User: The target is a type II toxin-antitoxin system RelE/ParE family toxin from Chloroflexota.

Target sequence: MPVRVELIPEAVEDLSGYARTGNLPLFVKKLLRLEEVGPDAGLPLGRGLTGWRKIVVGDRDWRIIFTTDPDTTVATVWVIGDRDDAECYDIAQRRVDALAKTQPRAASLAAVMFQISQARKTPKKKR

Starting binder: GLPPPEDFNLDPKDGRFSARQIARLSRFAEQAMEELDEAALRKFYDLLMKFLRALAEAFRSGNPEDFDYAEYMRELQAIIEKGKKKKKKKK

Structure prediction before any mutation:
């Protein structure tokens, strides 16, 4: 299912380093494929995080980290980089939290991520 | 040629940049790679990096009207014009 692909400013800044080294076309190819195919162009981020997906760029560990809105019409790119899945998710969480201050959609996502984070951090329950 | 300023129709409410806008920049950069010698190409890519960082900051700050798109495009174009070389025939 085709989607509209959008990048937050921080993801554009991430791309700047790859533009400096002439690698922008590699990322563009994947972003346009994401537009044509939709979320299935990516793989689950691998932490059981519903809605978070990654696209591998190049033959290496470069990743595009994205989510889709609930109606699957917009894919938002949150992180572009060479970090592993856990590090990319941590970066994404900080970015979602920052945007939540001014964007209602980011605030909703921040709340979901906070609930997931609390469930993972409280394995010791009191009676 | 250079993408026109209208291609970066920034909406401060959204704070988002489209993949299509990035694709237009990428096509421009690919053209530069074909036309420029290595030294000019390094300068071009460094300036492109600075352009993307400044664009991201303008979006993040909520002040896209403070972003001097025309100045960045003039500098990129100047690098292209000064650094253009026709391919030399082998001798």
């Amino acid at each position: 299912m085709p989607v509209r692909v959008e990048l937050i400013p921080e993801a554009v800044e991430d791309l700047s380093g790859y533009a400096r080294t002439g690698n922008l076309p590699l990322f563009v190819k994947k972003l346009l494929r994401l537009e044509e195919v939709g979320p299935d162009a990516g793989l689950p981020l691998g932490r059981g995080l519903t809605g978070w997906r990654k696209i591998v760029v190049g033959d290496r560990d470069w990743r595009i980290i994205f989510t889709t809105d609930p109606d699957t019409t917009v894919a938002t790119v949150w992180v572009i980089g060479d970090r592993d899945d856990a590090e990319c998710y941590d970066i994404a969480q900080r970015r979602v939290d920052a945007l939540a201050k001014t964007q209602p959609r980011a605030a909703s996502l921040a709340a979901v991520m906070f609930q997931i984070s609390q469930a993972r951090k409280t394995p010791k329950k009191k009676r | 040629g250079l993408p026109p300023p209208e291609d970066f129709n920034l909406d401060p409410k959204d704070g988002r940049f489209s993949a299509r806008q990035i694709a237009r920049l990428s096509r421009f950069a690919e053209q530069a790679m074909e036309e420029l010698d290595e030294a000019a190409l390094r300068k071009f890519y460094d300036l492109l990096m600075k352009f993307l960082r400044a664009l991201a900051e303008a979006f993040r700050s909520g002040n896209p009207e403070d972003f001097d798109y025309a100045e960045y495009m003039r500098e990129l174009q100047a690098i292209i014009e000064k650094g253009k070389k026709k391919k030399k025939k082998k001798k």

Advisor: Every structure and binding outcome here is predicted, not measured.

User: The first trial is p.Glu30Leu, in the binder's first helix, where glutamate rests on target Pro25. Is this variant better or worse than the starting template?

Advisor: Far worse; predicted binding drops, and no reliable pose emerges. This spot may prefer a polar side chain.

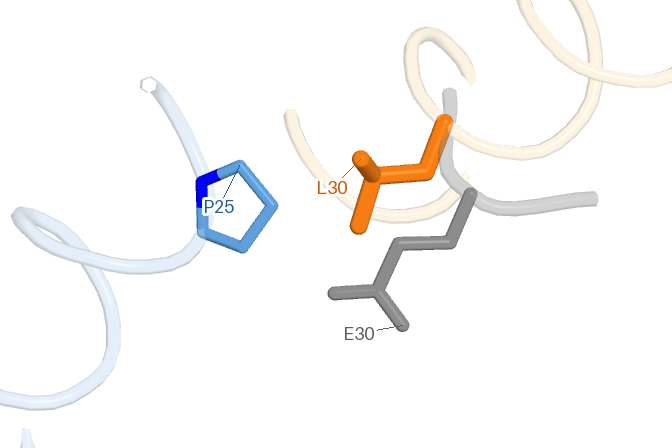
The p.Glu30Leu site beside target Pro25, with the old side chain gray, the new one orange and target residues blue. These views use one predicted model apiece and draw its polar contacts as dashes; the discussion ignores those that don't recur across predictions.

User: Binder Leu52, in the second helix, lies against target Val12 and Ser16. True or false: p.Leu52Val changes binding very little.

Advisor: False; predicted binding deteriorates. Valine keeps Val12 but trades Ser16 for Pro9 and Glu13, and binder Leu48 leaves target Ala19. The shorter side chain probably makes the helix sit differently.

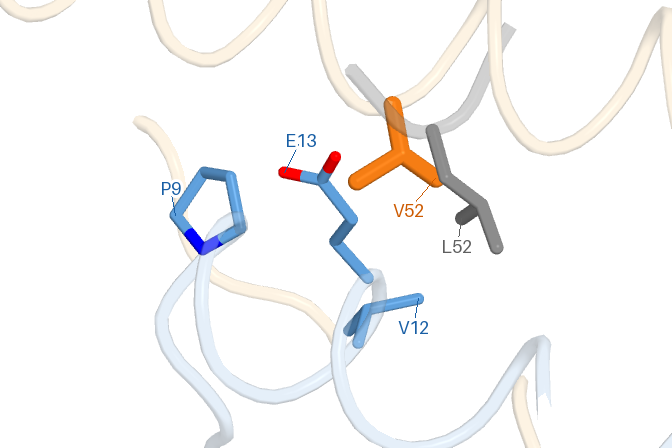
The p.Leu52Val site with target Pro9, Val12 and Glu13, the old binder overlaid on the new pose.

User: First-helix Ile22 grazes target Leu7, Val12, Leu15, Leu24 and Val28. With p.Ile22Val, does the binder hold on differently?

Advisor: Yes, its predicted hold is much weaker. Valine no longer reaches Val12, and binder Ala56 loses that residue too. Even light contacts may matter when they fill a hydrophobic hollow.

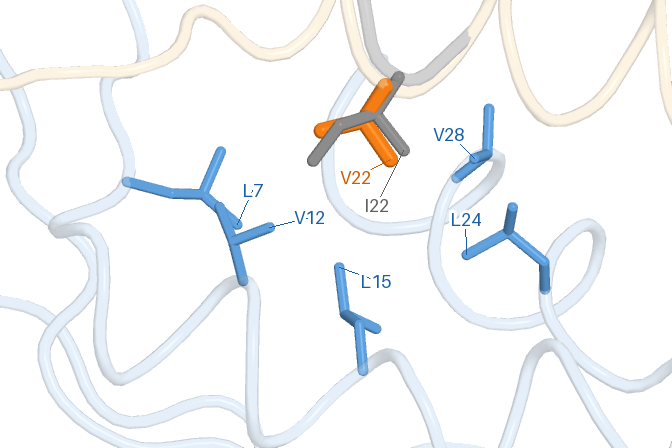
The p.Ile22Val site among target Leu7, Val12, Leu15, Leu24 and Val28.

User: Second-helix Phe59 just brushes target Pro9. After p.Phe59Tyr, does the binder attach better?

Advisor: No, it is predicted to attach less well. Tyrosine makes no lasting target contact, though losing so faint a touch hardly explains the drop.

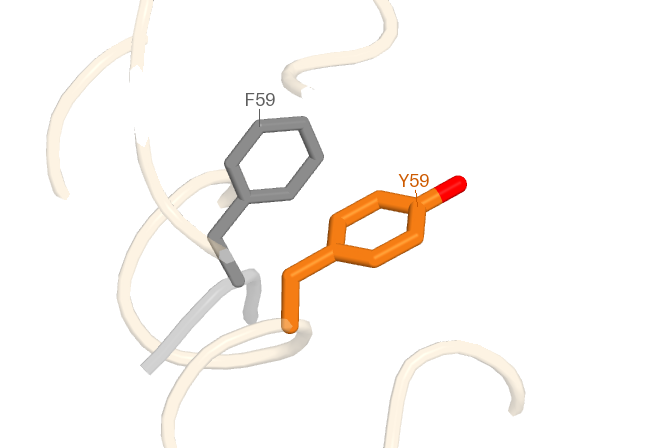
The p.Phe59Tyr site, with the old binder overlaid on the new pose and no target residue near enough to draw.

User: Binder loop residue Phe17 touches target Val12 and hydrogen-bonds to Leu7, backbone to backbone. What consequence does p.Phe17Tyr have?

Advisor: Predicted binding becomes weaker. Tyrosine keeps those contacts and adds Pro9, but the salt bridge from binder Asp46 to target Arg20 disappears. Accommodating the hydroxyl may shift the binder.

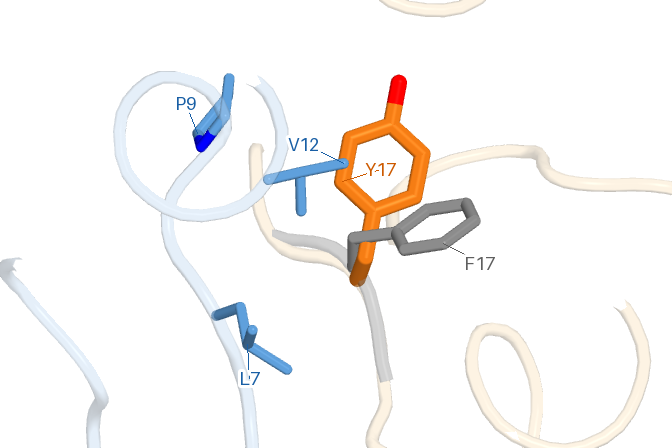
The p.Phe17Tyr site with target Leu7, Pro9 and Val12.

User: Second-helix Ala56 nestles against target Pro9, Val12 and Glu13. Say whether p.Ala56Leu raises binding.

Advisor: It doesn't; it sharply lowers predicted binding, leaving no dependable pose. The helices probably approach too closely here to admit leucine.

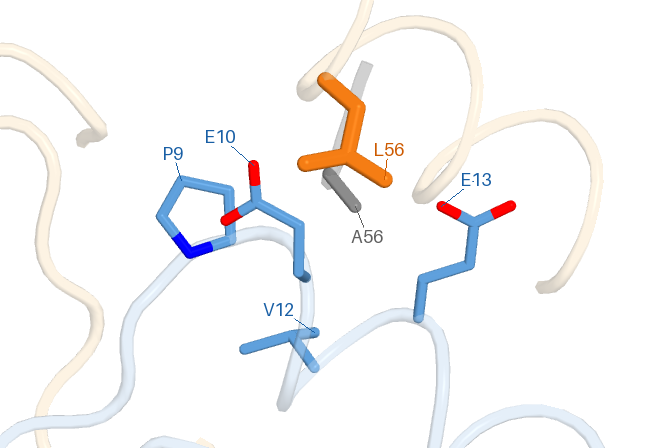
The p.Ala56Leu site with target Pro9, Glu10, Val12 and Glu13.

User: First-helix Ser26 contacts target Leu24 and Val28. Is p.Ser26Asn better or worse than the template?

Advisor: Much worse; predicted binding drops, and the complex is uncertain. A larger polar group probably fits poorly against these hydrophobic residues.

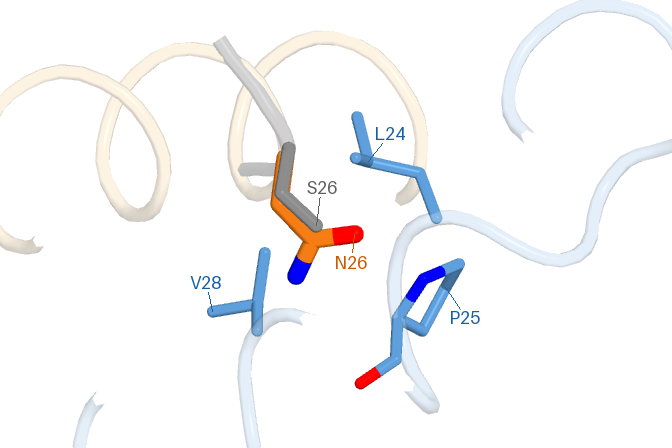
The p.Ser26Asn site with target Leu24, Pro25 and Val28.

User: Next come p.Phe17Trp and p.Met49Asn together. Phe17 meets target Leu7 and Val12, while second-helix Met49 lies on target Ser16 and Arg20. True or false: binding changes very little.

Advisor: False; predicted binding deteriorates. Both positions keep their contacts, and asparagine adds hydrogen bonds to Ser16. However, binder Ala56 loses target Val12, and binder Arg60 loses its salt bridge to target Glu10. Neither mutation can be blamed individually.

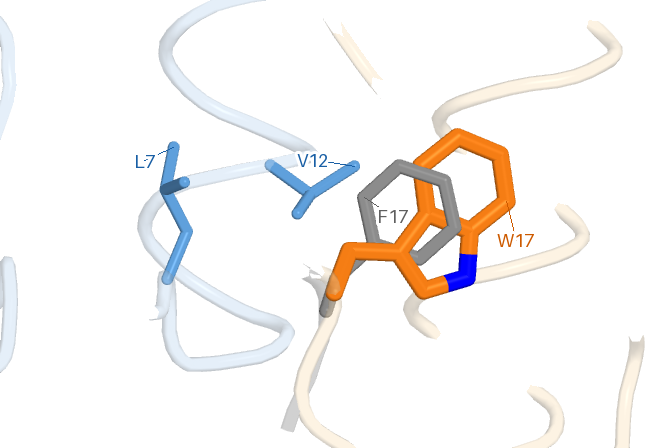
The p.Phe17Trp site with target Leu7 and Val12.

User: Binder Glu30 touches target Pro25, and second-helix Asp46 forms a salt bridge with target Arg20. With p.Glu30Leu and p.Asp46Glu, does the hold change?

Advisor: Yes, the predicted hold is far weaker, with no convincing pose. Leu30 alone does this too, so we learn little about Glu46, except that it offers no rescue.

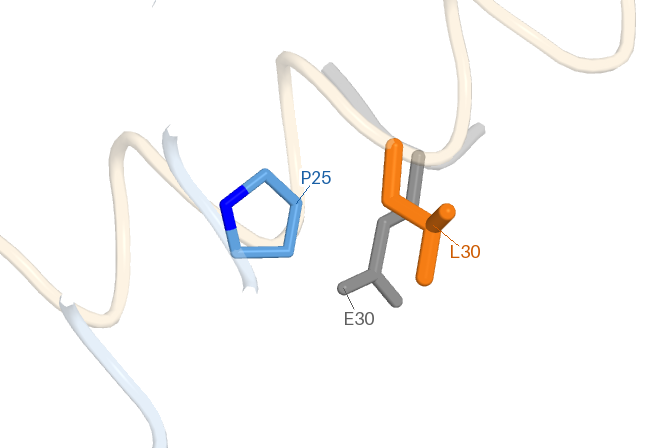
The p.Glu30Leu site beside target Pro25.

User: Binder Ser26 meets target Leu24 and Val28, and second-helix Tyr45 covers target Arg20 and Gly22. Do p.Ser26Phe and p.Tyr45Val together improve attachment?

Advisor: No, predicted attachment is far poorer, without a settled pose. Crowding at position 26 would agree with the asparagine result, but Val45 may contribute.

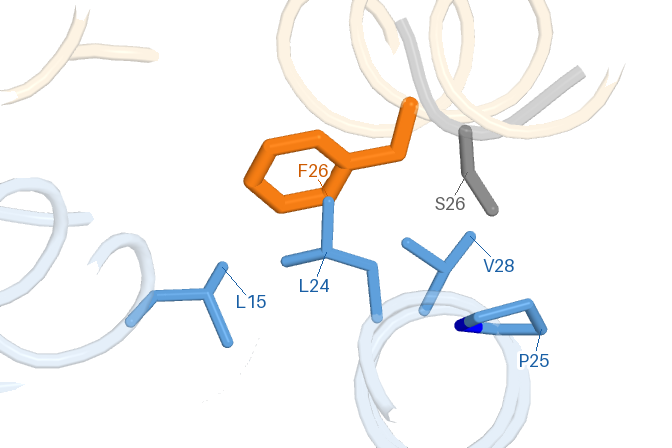
The p.Ser26Phe site with target Leu15, Leu24, Pro25 and Val28.

User: What consequence does pairing p.Ser26Gly with p.Ala29Gln have? Ser26 contacts target Leu24 and Val28, while first-helix Ala29 has no regular target partner.

Advisor: Predicted binding becomes stronger, and this becomes the template. Glycine skims target Leu24, Pro25 and Val28. Glutamine hydrogen-bonds to the target backbone at Ala19, Asn23 and Leu24, and rests against Ala19, Gly22 and Pro25. Its amide suits exposed backbone, and glycine may allow a closer approach, but their contributions cannot be separated.

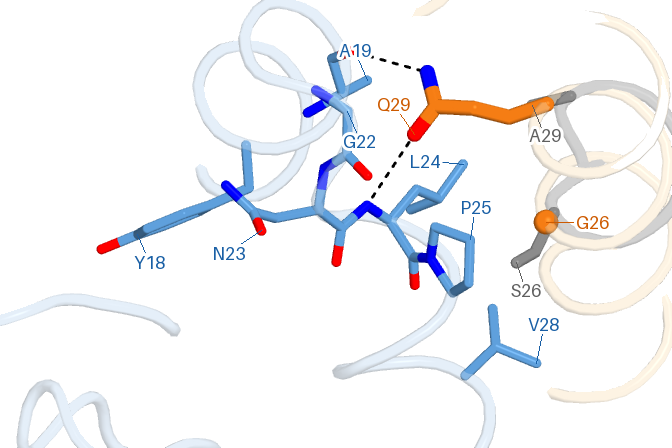
The p.Ala29Gln and p.Ser26Gly sites near target Ala19, Gly22, Asn23, Leu24, Pro25 and Val28, the old binder overlaid on the new pose.

User: Binder Ile22 now lightly touches target Leu7, Val12, Leu15, Leu24, Val28 and Leu31. Say whether p.Ile22Gly raises binding.

Advisor: It doesn't; predicted binding falls steeply, with no trustworthy pose. As with valine, the hollow is probably underfilled, and glycine may also loosen the helix.

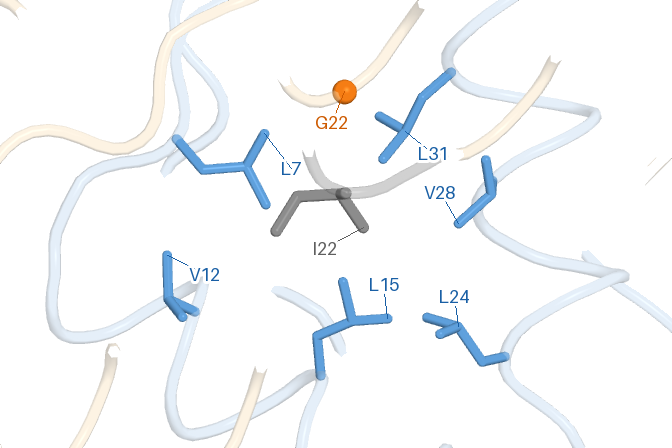
The p.Ile22Gly site among target Leu7, Val12, Leu15, Leu24, Val28 and Leu31.

User: Binder Asn9 sits in a loop without persistent target contact. Is p.Asn9Ser better or worse?

Advisor: Neither; predicted binding is about the same. Serine also finds no regular partner, and the template keeps asparagine.

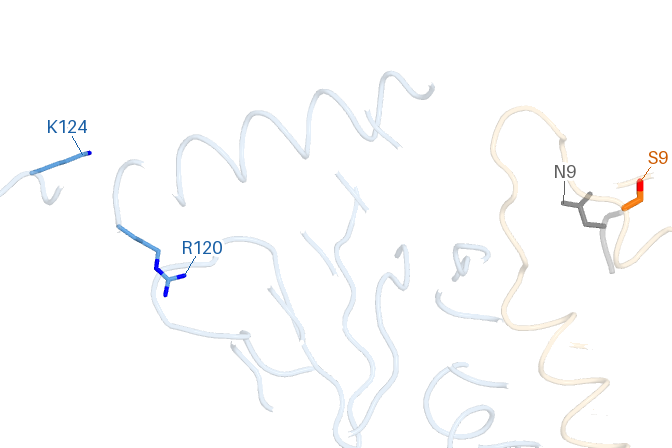
The p.Asn9Ser site with target Arg120 and Lys124.

User: Binder Gln29 hydrogen-bonds to the target backbone at Ala19, Asn23 and Leu24. True or false: p.Gln29Phe changes binding very little.

Advisor: False; predicted binding deteriorates greatly. Phenylalanine touches only target Ala19, while binder Ala23 and Glu30 lose target Leu32 and Pro25, respectively. The ring cannot replace the amide's hydrogen bonds, and its bulk may displace the helix.

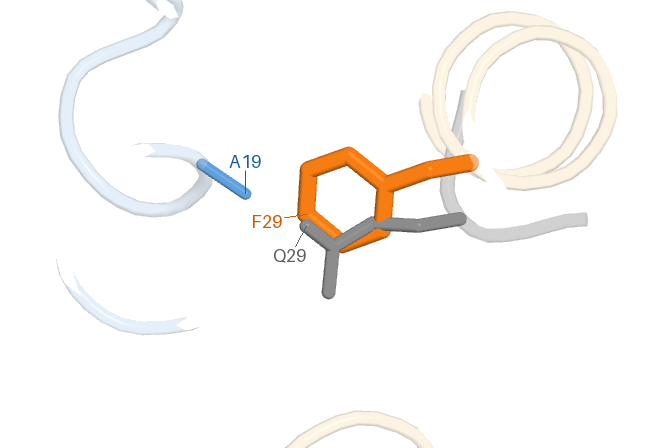
The p.Gln29Phe site with target Ala19, the old binder overlaid on the new pose.

User: Binder loop residue Asp7 has no stable target contact. Does p.Asp7Met alter the hold?

Advisor: Not really; the prediction is much as before, and Asp7 stays. Methionine gains no partner, and binder Arg20 packs less against target Glu35 at no evident cost.

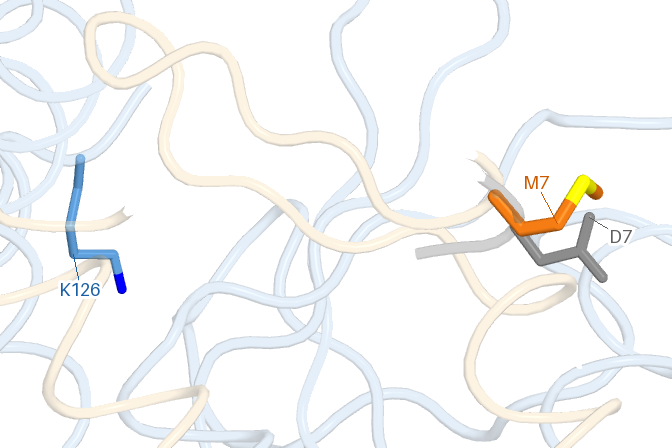
The p.Asp7Met site with target Lys126.

User: Binder Tyr45 now lies across target Arg20, Thr21 and Gly22. After p.Tyr45Asn, does the binder attach better?

Advisor: Yes, it is predicted to attach better, and Asn45 joins the template. Asparagine touches only target Arg20. Binder Arg53 settles against target Ser16, while binder Arg20 packs less against target Glu35. Removing the ring may let the second helix seat more comfortably, though the contacts do not establish this.

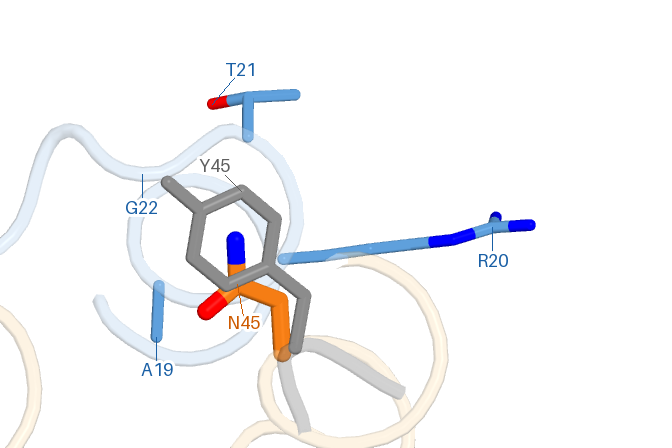
The p.Tyr45Asn site with target Ala19, Arg20, Thr21 and Gly22.

User: Second-helix Arg53 leans on target Ser16. What consequence does p.Arg53Lys have?

Advisor: Essentially none; predicted binding is unchanged. Lysine keeps the contact, suggesting that either long, positive side chain serves. The template retains arginine.

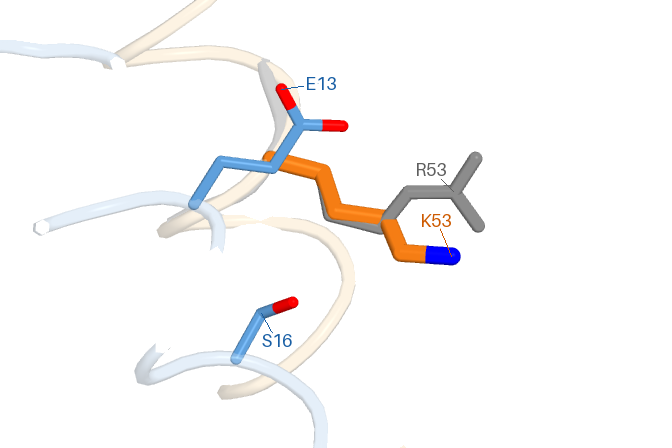
The p.Arg53Lys site with target Glu13 and Ser16.

User: First-helix Glu34 has no consistent target contact, while binder Met49 lies on target Ser16 and Arg20. Say whether p.Glu34Lys with p.Met49Ala raises binding.

Advisor: It doesn't; predicted binding is flat, so the template stands. Lysine finds no partner, alanine keeps both contacts, and binder Leu52 gains target Leu15. Methionine's length seems dispensable, at least in this pairing.

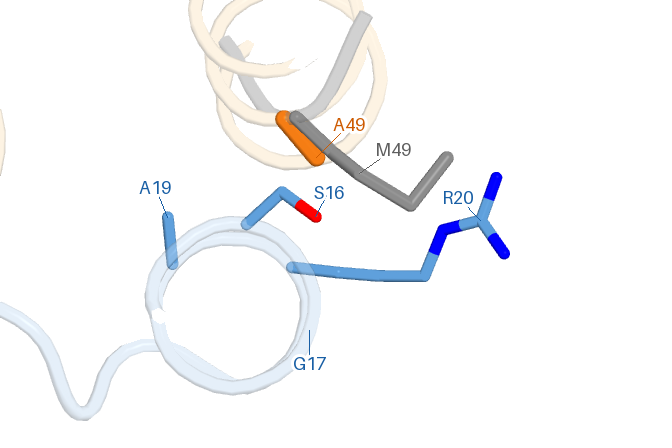
The p.Met49Ala site with target Ser16, Gly17, Ala19 and Arg20.

User: Binder Phe17 touches target Pro9 and Val12, and first-helix Ala19 touches target Val5. Their backbones hydrogen-bond to target Leu7 and Val5, respectively. Is p.Phe17Met with p.Ala19Val better or worse?

Advisor: Neither; predicted binding is about the same, and the pair is not kept. The old contacts persist, and valine also reaches target Leu7, Leu31 and Glu35. But binder Arg20 loses its salt bridge to target Glu35, and binder Arg53 leaves target Ser16, so gains and losses may cancel.

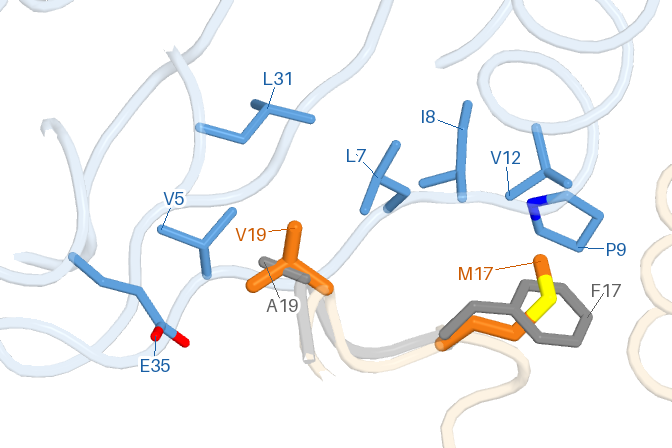
The p.Phe17Met and p.Ala19Val sites with target Val5, Leu7, Ile8, Pro9, Val12, Leu31 and Glu35.

User: Which design is best overall?

Advisor: The template carrying p.Ser26Gly, p.Ala29Gln and p.Tyr45Asn. It is predicted to bind far better than the starting binder, with a confidently modelled interface.

Final binder: GLPPPEDFNLDPKDGRFSARQIARLGRFQEQAMEELDEAALRKFNDLLMKFLRALAEAFRSGNPEDFDYAEYMRELQAIIEKGKKKKKKKK

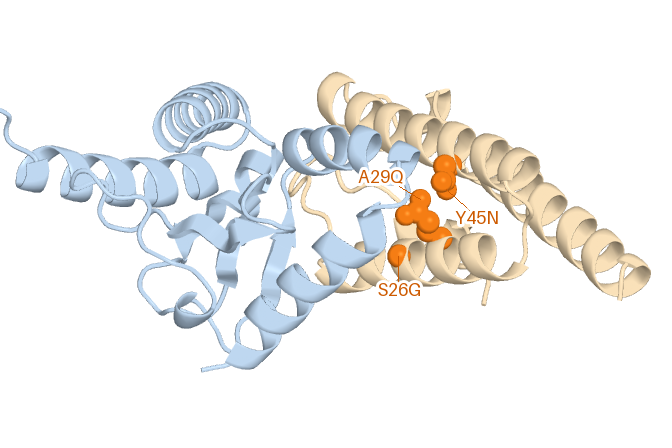
The whole final complex, target pale blue and binder pale orange, with side chains that differ from the start as orange spheres.

User: What does this target want from a binder?

Advisor: The predictions favor backbone pairing from binder positions 17 and 19 to the target strand at Leu7 and Val5. Binder Arg16, Arg20 and Asp46 form modelled salt bridges with target Glu6, Glu35 and Arg20, respectively, though none is tested alone.

On the first helix, they favor isoleucine at 22 for the hydrophobic hollow, glycine at 26 paired with glutamine at 29 to meet the target backbone, and glutamate at 30. On the second, they favor asparagine over tyrosine at 45, leucine at 52, little alanine at 56 and phenylalanine at 59. Binder positions 7, 9, 34, 49 and 53 appear more forgiving.

The predictions argue against shrinking binder residues 22 or 52, enlarging 26 or 56, placing phenylalanine at 29 or leucine at 30, and adding a hydroxyl to the rings at 17 or 59.